A phenylalanine on a helix marks this site on HypA, a hydrogenase maturation factor from Synechococcaceae. Leucines and several polar or charged residues lie around it, with the target's N-terminus nearby. The binder is a nanobody. All complexes here are computer models, and the outcomes drawn from them are predictions, not measurements.

Target sequence: MHEVDMTKCLVLSMNEWRQQHSPALPVVERVHLQVGDFTCVEPDQLLFTWRLAVQNSWLDGAELAIEAVPLVGRCVRCQHTYSPSAETAYRSPCCDHPMEEIVSGRELRIRSVDYSLES

Starting nanobody: EVQLVESGGRLVRTGGSLRLSCAASGSITSNFVAGWFRQAPGKEREVVALISADGSKPWHADFVKGRFTISRDNAKNTVYLQMNSLKPEDTAVYYCAAYSKTKQKLYWGQGTQVTVSS

The predicted pose of the binder on its target:
Amino acid sequence: MHEVDMTKCLVLSMNEWRQQHSPALPVVERVHLQVGDFTCVEPDQLLFTWRLAVQNSWLDGAELAIEAVPLVGRCVRCQHTYSPSAETAYRSPCCDHPMEEIVSGRELRIRSVDYSLES
Amino acid sequence: EVQLVESGGRLVRTGGSLRLSCAASGSITSNFVAGWFRQAPGKEREVVALISADGSKPWHADFVKGRFTISRDNAKNTVYLQMNSLKPEDTAVYYCAAYSKTKQKLYWGQGTQVTVSS
């Protein structure tokens, strides 16, 4: 999924969020988005597509704040968590085991929205 | 300070080819995300293609896939759009846009006219 498609999904999610506030008319200042380090998402490209998509819309001027979520694995043999990296071929330091369980780093979700109401 | 200058737009016949260039100058460097957009008369501006800062992640809208190719030369701070198999529907003003993370700012060029005749 490319950042253009991800932005479309984010805008649709915001449209649903807006409907939940009806009849109030929220003015969105910032959307807080969690993006995992082990995703195919390039944050700068996502910021670019976001700013383009919201221009001249009800979300015009809304900022996208991206929180990077680190890659954390769990060794399936000893259950200890660790920070996988390419330098260690993503293997656990405790048991030298291939990465099979991911605790975090695959997130793509709206955490919160900063807004005001116009009613 | 930062300027994007498009060039290469002209009149071409259906089935023809054209290469657009977007030269970035000023304080913007090779560390910017870029794209090509177009706007035909009476229509909304639409995204044509995007490319990552290092050039490794190009993207093309479905209506141009297989016909247009975005690329970049970071030594020249220039972004290209190779346009093949042109159709009259491709007639539009083509705009370059760039996003600089270090400046946290979106930049637009002034546009270049592409006209495809039958």
């Amino acid at each position: 999924m490319h950042e253009v498609d991800m932005t479309k999904c984010l805008v649709l999610s915001m449209n649903e969020w807006r409907q939940q506030h009806s009849p109030a008319l929220p003015v969105v200042e910032r959307v807080h988005l969690q993006v995992g380090d082990f995703t195919c998402v390039e944050p700068d490209q996502l910021l670019f597509t976001w700013r383009l998509a919201v221009q001249n819309s009800w979300l015009d001027g809304a900022e996208l704040a991206i929180e990077a979520v680190p890659l954390v694995g769990r060794c399936v043999r000893c259950q200890h968590t660790y920070s996988p990296s390419a330098e260690t071929a993503y293997r656990s330091p405790c048991c030298d085991h291939p990465m099979e369980e991911i605790v975090s780093g695959r997130e793509l979700r709206i955490r919160s929205v900063d807004y005001s109401l116009e009613s | 300070e930062v300027q994007l200058v498009e060039s290469g737009g002209r009149l071409v016949r259906t089935g023809g080819s054209l290469r657009l260039s977007c030269a970035a100058s000023g304080s913007i460097t090779s560390n910017f995300v870029a794209g090509w957009f177009r706007q035909a008369p009476g229509k909304e501006r639409e995204v044509v293609a995007l490319i990552s800062a290092d050039g490794s992640k190009p993207w093309h809208a479905d209506f141009v896939k297989g016909r247009f190719t975005i690329s970049r030369d970071n030594a020249k701070n220039t972004v290209y759009l190779q346009m093949n198999s042109l159709k009259p529907e491709d007639t539009a003003v083509y705009y370059c846009a760039a996003y600089s993370k270090t400046k946290q700012k979106l930049y637009w060029g002034q546009g270049t006219q592409v006209t495809v005749s039958s």

Numbering runs sequentially along each chain, without an antibody scheme, and every change is in the binder. At the start, binder Val33, Phe37, Leu50, Ala97, Tyr99 and Leu106 gather around target Phe48. Binder Lys101 forms a salt bridge with target Asp44, and binder Trp59 rests against target His2 and Val4. Each mutant is made from the current lead and compared with it, beginning with this design.

What does Ala34Met do in CDR1?

Result: It is expected to reduce affinity. Ala34 only grazes target Phe48, and with methionine the nanobody has no reliable modeled position. So faint a contact does not explain the loss.

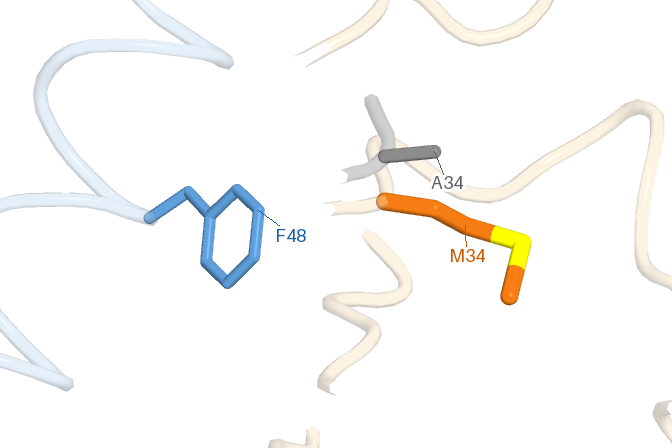
Ala34Met beside target Phe48, with the old side chain gray, the new one orange and target residues blue, as in all close-ups. Here and below, any dashes link polar atoms that lie close in one sampled model; the description keeps to bonds found in a majority of the models.

How does Gly35Pro + Ala98Ser + Tyr99Asp compare with the current lead?

Result: It scores far below. Gly35 and Ala98 lie at the margin of target Phe48, while Tyr99 in CDR3 presses against target Leu47 and Phe48. The mutant yields no dependable complex. A charge facing that hydrophobic pair is plausibly costly, but proline could also distort the backbone.

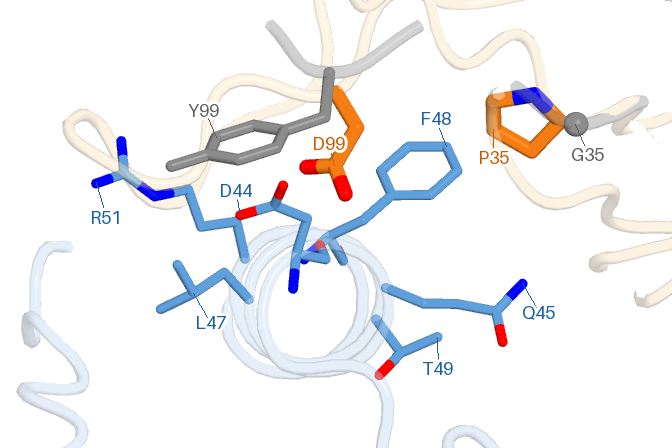
Tyr99Asp and Gly35Pro, overlaid on the earlier pose near target Leu47, Phe48 and Thr49.

What follows from Ser52Phe + Tyr99Asn?

Result: A much weaker binder is expected. A bulky ring replaces a CDR2 serine that skims target Gln45, and a short amide replaces the ring lying against target Leu47 and Phe48. No convincing arrangement emerges, and either change could be responsible.

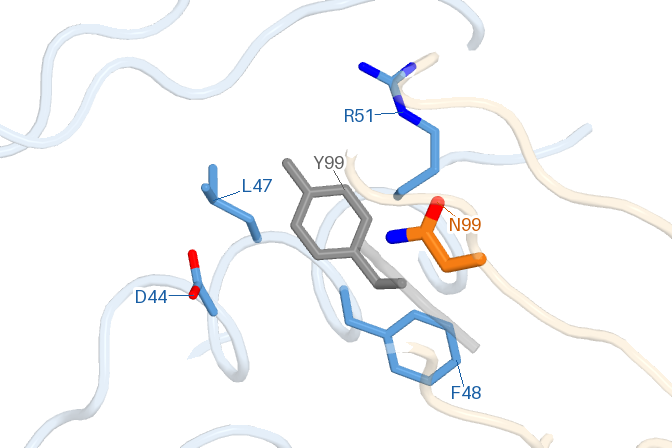
Tyr99Asn with target Asp44, Leu47, Phe48 and Arg51.

Where does Val33Asp + Lys57Asn rank?

Result: The pair scores far below the current lead. Val33 in CDR1 nestles among target Asp44, Gln45 and Phe48, and Lys57 in CDR2 brushes target Cys40, Glu42 and Gln45. Both changes make the binder more negative near acidic residues, which may be why the mutant cannot be placed reliably.

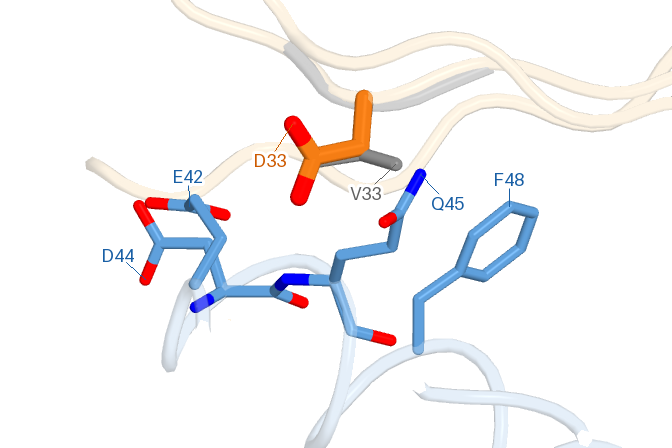
Val33Asp, overlaid on the earlier pose with target Glu42, Asp44, Gln45 and Phe48.

How does the nanobody respond to Ser52Thr + Trp59Asp in CDR2?

Result: These changes are expected to enhance affinity, and the mutant becomes the current lead. Threonine fits against target Gln45 more fully than serine did. Position 59 trades target His2 and Val4 for Met1, although its new negative charge lies near target Glu3. Binder Leu50 also reaches target Met1, and the backbone of binder Lys57 gains a hydrogen bond to target Gln45. The added contacts may outweigh the repulsion, but neither change can take the credit alone.

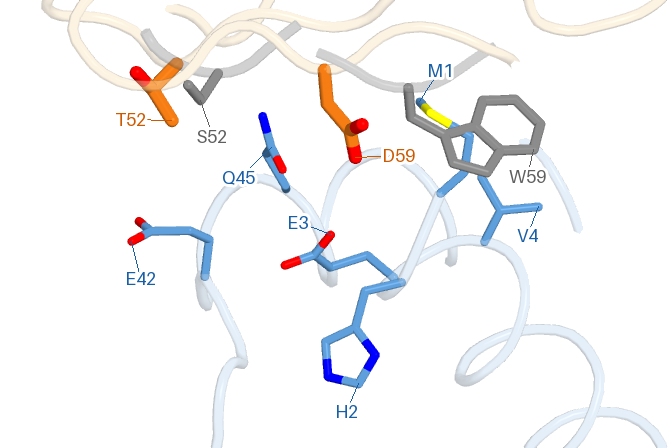
Trp59Asp and Ser52Thr with target Met1, His2, Glu3, Val4 and Gln45.

What is the effect of Leu50Asp + Thr52Ser + Tyr99Phe?

Result: This mutant scores above the current lead and replaces it. Leu50 in CDR2 lay against target Met1 and Phe48; aspartate contacts target Phe48 and Thr49 and hydrogen-bonds to target Gln45, despite the nearby charge of target Glu3. The restored Ser52 again only skims target Gln45, and Phe99 keeps the tyrosine's contacts, by now target Phe48 and Arg51.

In the binder's framework, Arg45 gains a hydrogen bond to the backbone of target Leu52, and Val47 settles against that leucine. Binder Phe37 loses target Phe48, and binder Trp108 loses target Leu52. The new hydrogen bonds are a plausible source of the gain.

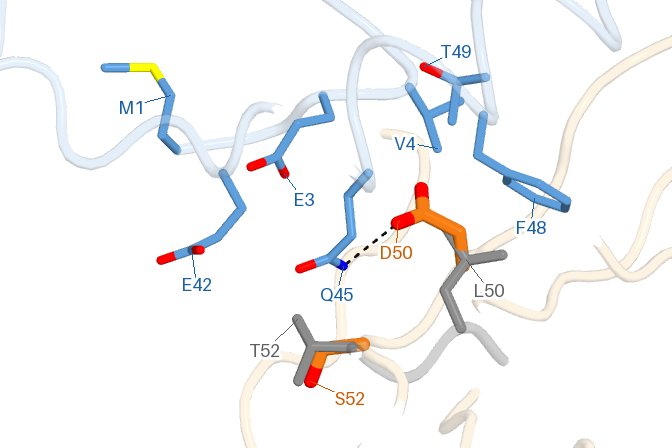
Leu50Asp and Thr52Ser with target Met1, Glu3, Gln45, Phe48 and Thr49.

What happens with Asp59Phe alone?

Result: It is expected to reduce affinity sharply. In the current lead, Asp59 lies against target His2 and Glu3 and hydrogen-bonds to the backbone of target Glu3 and Val4. A phenyl ring cannot accept those bonds, on which this arrangement may depend, and no trustworthy complex is found.

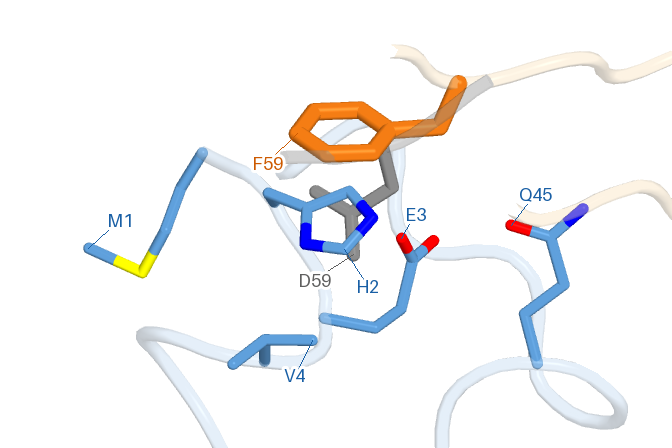
Asp59Phe beside target Met1, His2, Glu3 and Val4.

How does Ser52Gly fare?

Result: It scores below the current lead. Either residue makes only glancing contact with target Gln45, but binder Asp59 loses its packing against target His2 and Glu3 and its bond to the latter's backbone. New contacts with target Met1 and Leu47 apparently do not compensate. Glycine may loosen CDR2, with effects felt several residues away.

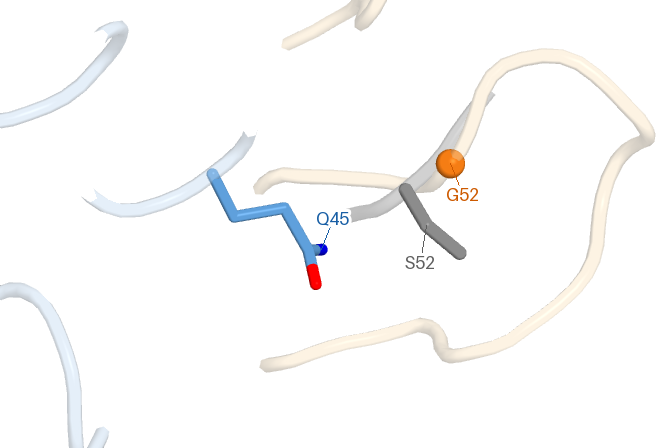
Ser52Gly next to target Gln45.

What does Asp50Leu do by itself?

Result: The mutant is expected to be a weaker binder. Leucine touches target Met1, Gln45 and Phe48 but cannot keep the hydrogen bond to the glutamine. The nanobody shifts: its Phe37 regains target Phe48, while its Arg45 and Val47 let go of target Leu52. This reversal suggests that Asp50 contributed to the earlier gain, perhaps by fixing the orientation with a directional bond.

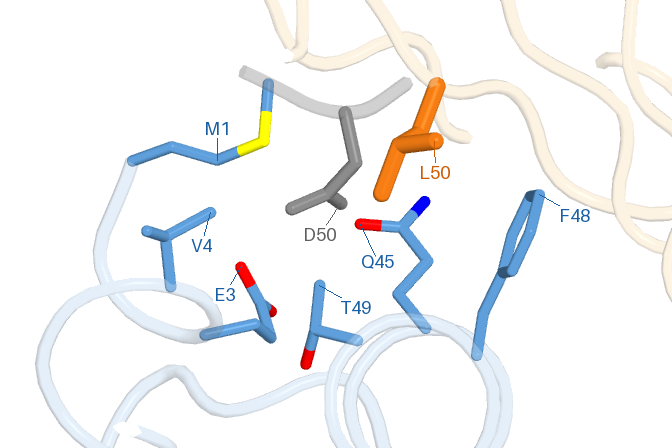
Asp50Leu with target Met1, Gln45, Phe48 and Thr49.

What comes of Gly35Lys + Leu106Asp?

Result: Reduced affinity is expected. Leu106 in CDR3 had covered target Phe48 and Leu52, with binder Gly35 at the edge of the same ring. The mutant docks differently: its Lys35 hydrogen-bonds to target Gln20, and its Asp106 to target Trp17, His21, Tyr115 and, backbone to backbone, Val113. Two charges probably suit the original hydrophobic patch poorly.

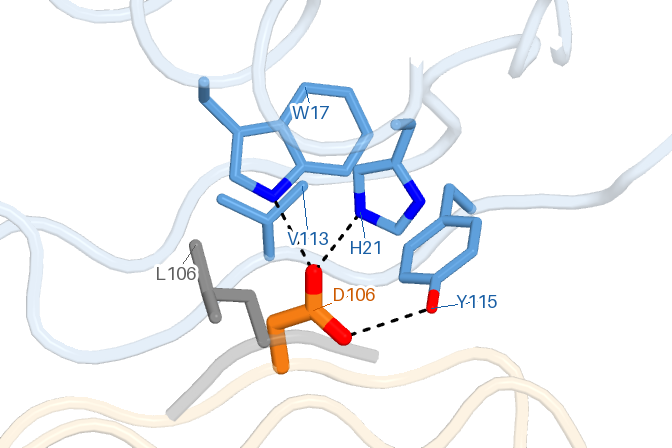
Leu106Asp near target Trp17, His21, Val113 and Tyr115, with the old binder overlaid on the new pose.

Where does Ala34Glu + Ile51Leu + Phe99Leu stand?

Result: It scores about level with the current lead, which is kept. Glu34 grazes target Phe48 as alanine did, position 51 loses a faint contact with target Gln45, and Leu99 reaches target Leu47 as well as Phe48 and Arg51. The binder shifts, gaining hydrogen bonds to target Asp44 and the backbone of Gln55 but losing some packing at target His2 and Gln45. Gains and losses may cancel.

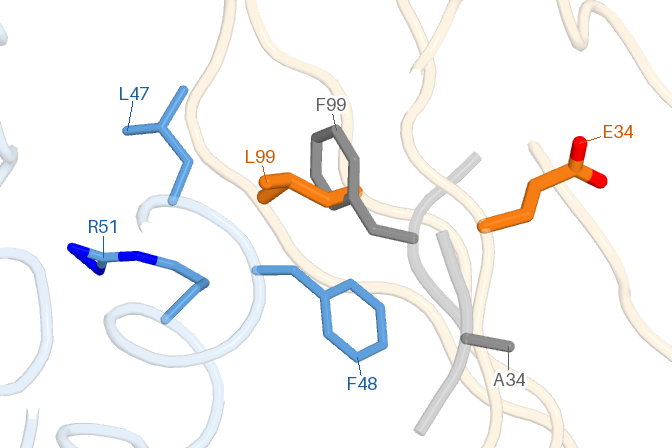
Phe99Leu and Ala34Glu with target Leu47, Phe48 and Arg51.

What is predicted for Gly35Ile + Ile51His + Asp59Gly?

Result: It is expected to be a far weaker binder. Glycine removes the carboxylate that held the backbone of target Glu3 and Val4, isoleucine adds bulk beside target Phe48, and histidine alters a marginal contact with target Gln45. With no settled complex, their shares cannot be separated.

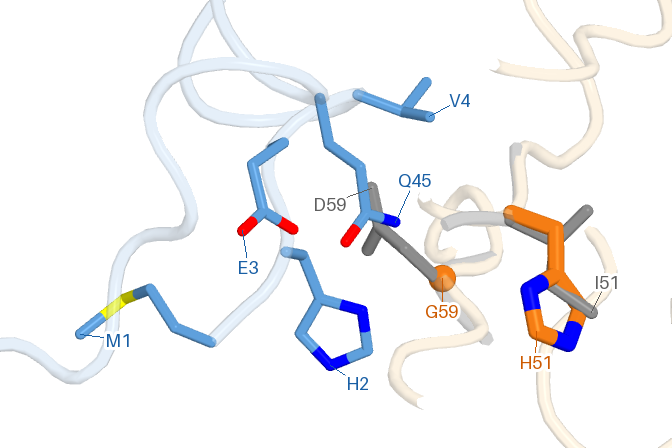
Asp59Gly and Ile51His, overlaid on the earlier pose near target His2, Glu3, Val4 and Gln45.

How does Val33Asp + Asp59Trp compare?

Result: This pair scores far below the current lead. Aspartate at 33 would bring a like charge toward target Asp44, and tryptophan cannot reproduce the bonds to the backbone of target Glu3 and Val4. Both may contribute, as the mutant finds no reliable placement.

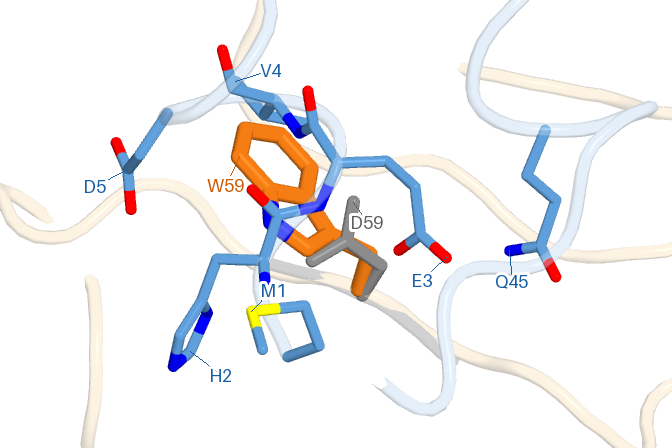
Asp59Trp, overlaid on the earlier pose beside target His2, Glu3, Val4 and Asp5.

What does Val33Ile + Gly35Lys + Phe99Val bring?

Result: The combination is expected to reduce affinity greatly. All three positions border target Phe48, with Val33 also meeting target Asp44 and Gln45, and Phe99 meeting target Arg51. Isoleucine adds a little bulk, lysine adds length and charge, and valine may be too short to reach the target's ring. Any of these could account for the lack of a credible complex.

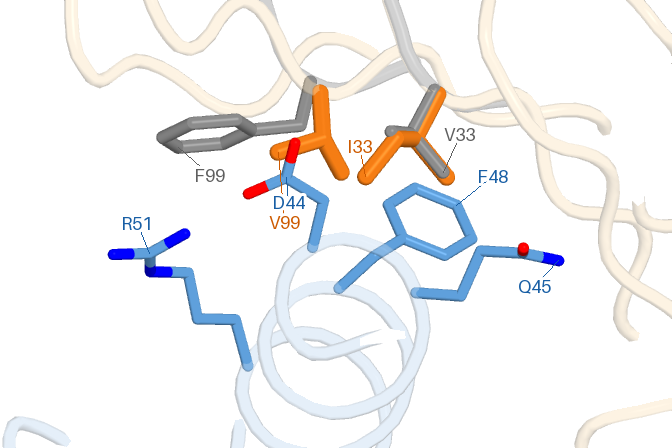
Val33Ile and Phe99Val, overlaid on the earlier pose with target Asp44, Gln45, Phe48 and Arg51.

And what of Val33Ala + Asp59Trp?

Result: Predicted affinity is about unchanged, and the current lead stays. The nanobody sits differently, however. Position 33 leaves target Asp44, Gln45 and Phe48 for Leu52, and position 59 leaves the N-terminus for target Arg51. The tie therefore does not show that these changes fit the original arrangement. It does suggest that, alongside Trp59, alanine at 33 is much better tolerated than aspartate.

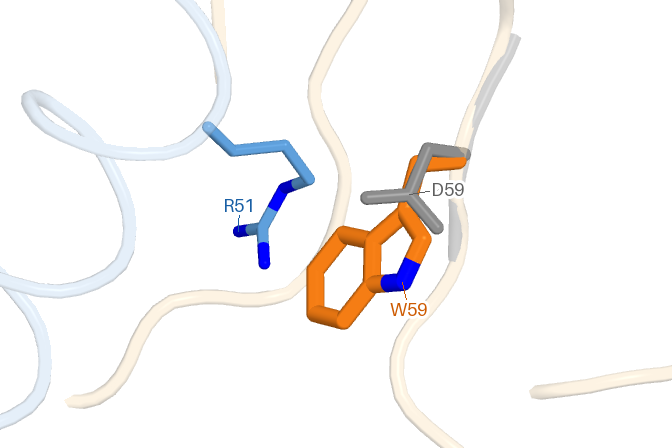
Asp59Trp beside target Arg51, with the old binder overlaid on the new pose.

How does Gly35Met fare on its own?

Result: It scores far below the current lead. Gly35 in CDR1 sits just within reach of target Phe48, and with methionine there the nanobody cannot be placed with confidence. Since methionine is uncharged and hydrophobic, size is the likely problem. Glycine's slight contact may understate its role: having no side chain could be what leaves room for the target's ring.

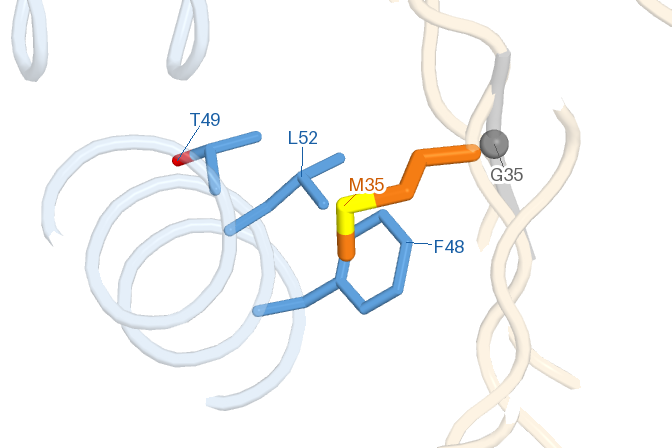
Gly35Met, overlaid on the earlier pose near target Phe48, Thr49 and Leu52.

What is the effect of Phe99Leu alone?

Result: This mutant is expected to be a stronger binder and becomes the current lead. Leucine keeps the contact with target Phe48 and gives up the one with target Arg51, which now hydrogen-bonds to the backbone of binder Gln104. The smaller hydrophobic side chain may cover the ring while letting the arginine find a polar partner. The same change gave only a tie when combined with Ala34Glu + Ile51Leu, suggesting that one or both of those offset its benefit.

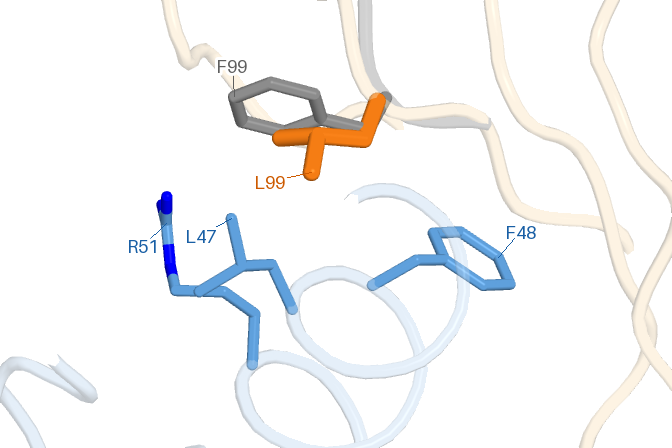
Phe99Leu with target Leu47, Phe48 and Arg51.

Where does Gly35Phe + Ser52His rank?

Result: It scores far below the current lead. Rings replace two small residues that lightly touch target Phe48 and Gln45, respectively, and no dependable complex results. Crowding at position 35 would agree with the outcome for methionine, though histidine at 52 may add to the loss.

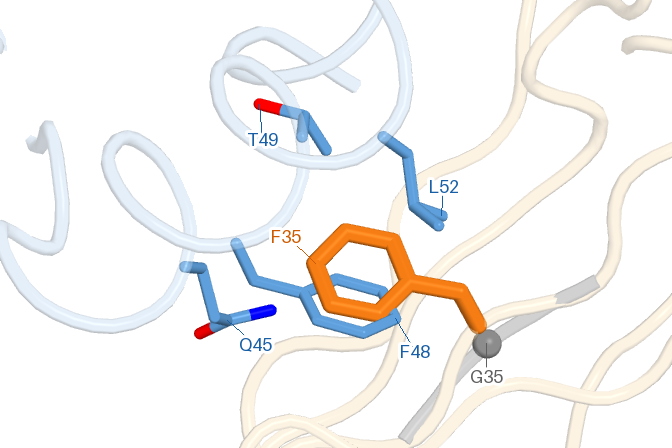
Gly35Phe, overlaid on the earlier pose with target Gln45, Phe48, Thr49 and Leu52.

The best design overall carries Leu50Asp + Trp59Asp + Tyr99Leu relative to the start, with position 52 back at serine. It scores far above the starting nanobody, and its interface is modeled with moderate confidence.

Final nanobody: EVQLVESGGRLVRTGGSLRLSCAASGSITSNFVAGWFRQAPGKEREVVADISADGSKPDHADFVKGRFTISRDNAKNTVYLQMNSLKPEDTAVYYCAALSKTKQKLYWGQGTQVTVSS

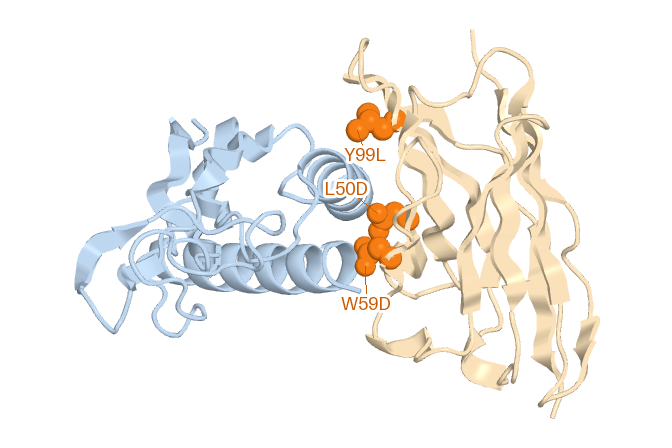
The whole final complex, with the target pale blue, the binder pale orange and the side chains that differ from the start as orange spheres.

The predictions favor a binder that surrounds target Phe48 with hydrophobic side chains of modest size: Val33, Ala97, Leu99 and Leu106, with Gly35 apparently leaving space for the ring. At position 99, leucine is preferred to phenylalanine. Binder Phe37 and Val47 extend this surface over target Leu52, whose backbone hydrogen-bonds to binder Arg45.

Around that core, the models favor well-placed polar groups. Binder Asp50 hydrogen-bonds to target Gln45 and binder Asp59 to the backbone of target Glu3 and Val4, bonds that seem worth the nearby like charge of that glutamate. Binder Lys57 and Lys101 form salt bridges with target Glu42 and Asp44, though neither lysine is tested alone. At binder position 52, serine is preferred to glycine.

The predictions argue most directly against bulk at binder position 35, methionine at 34, leucine at 50 and phenylalanine at 59. On the less certain evidence of combined changes, they also disfavor aspartate at 33 or 106, a ring at 52, and a short polar or acidic side chain at 99.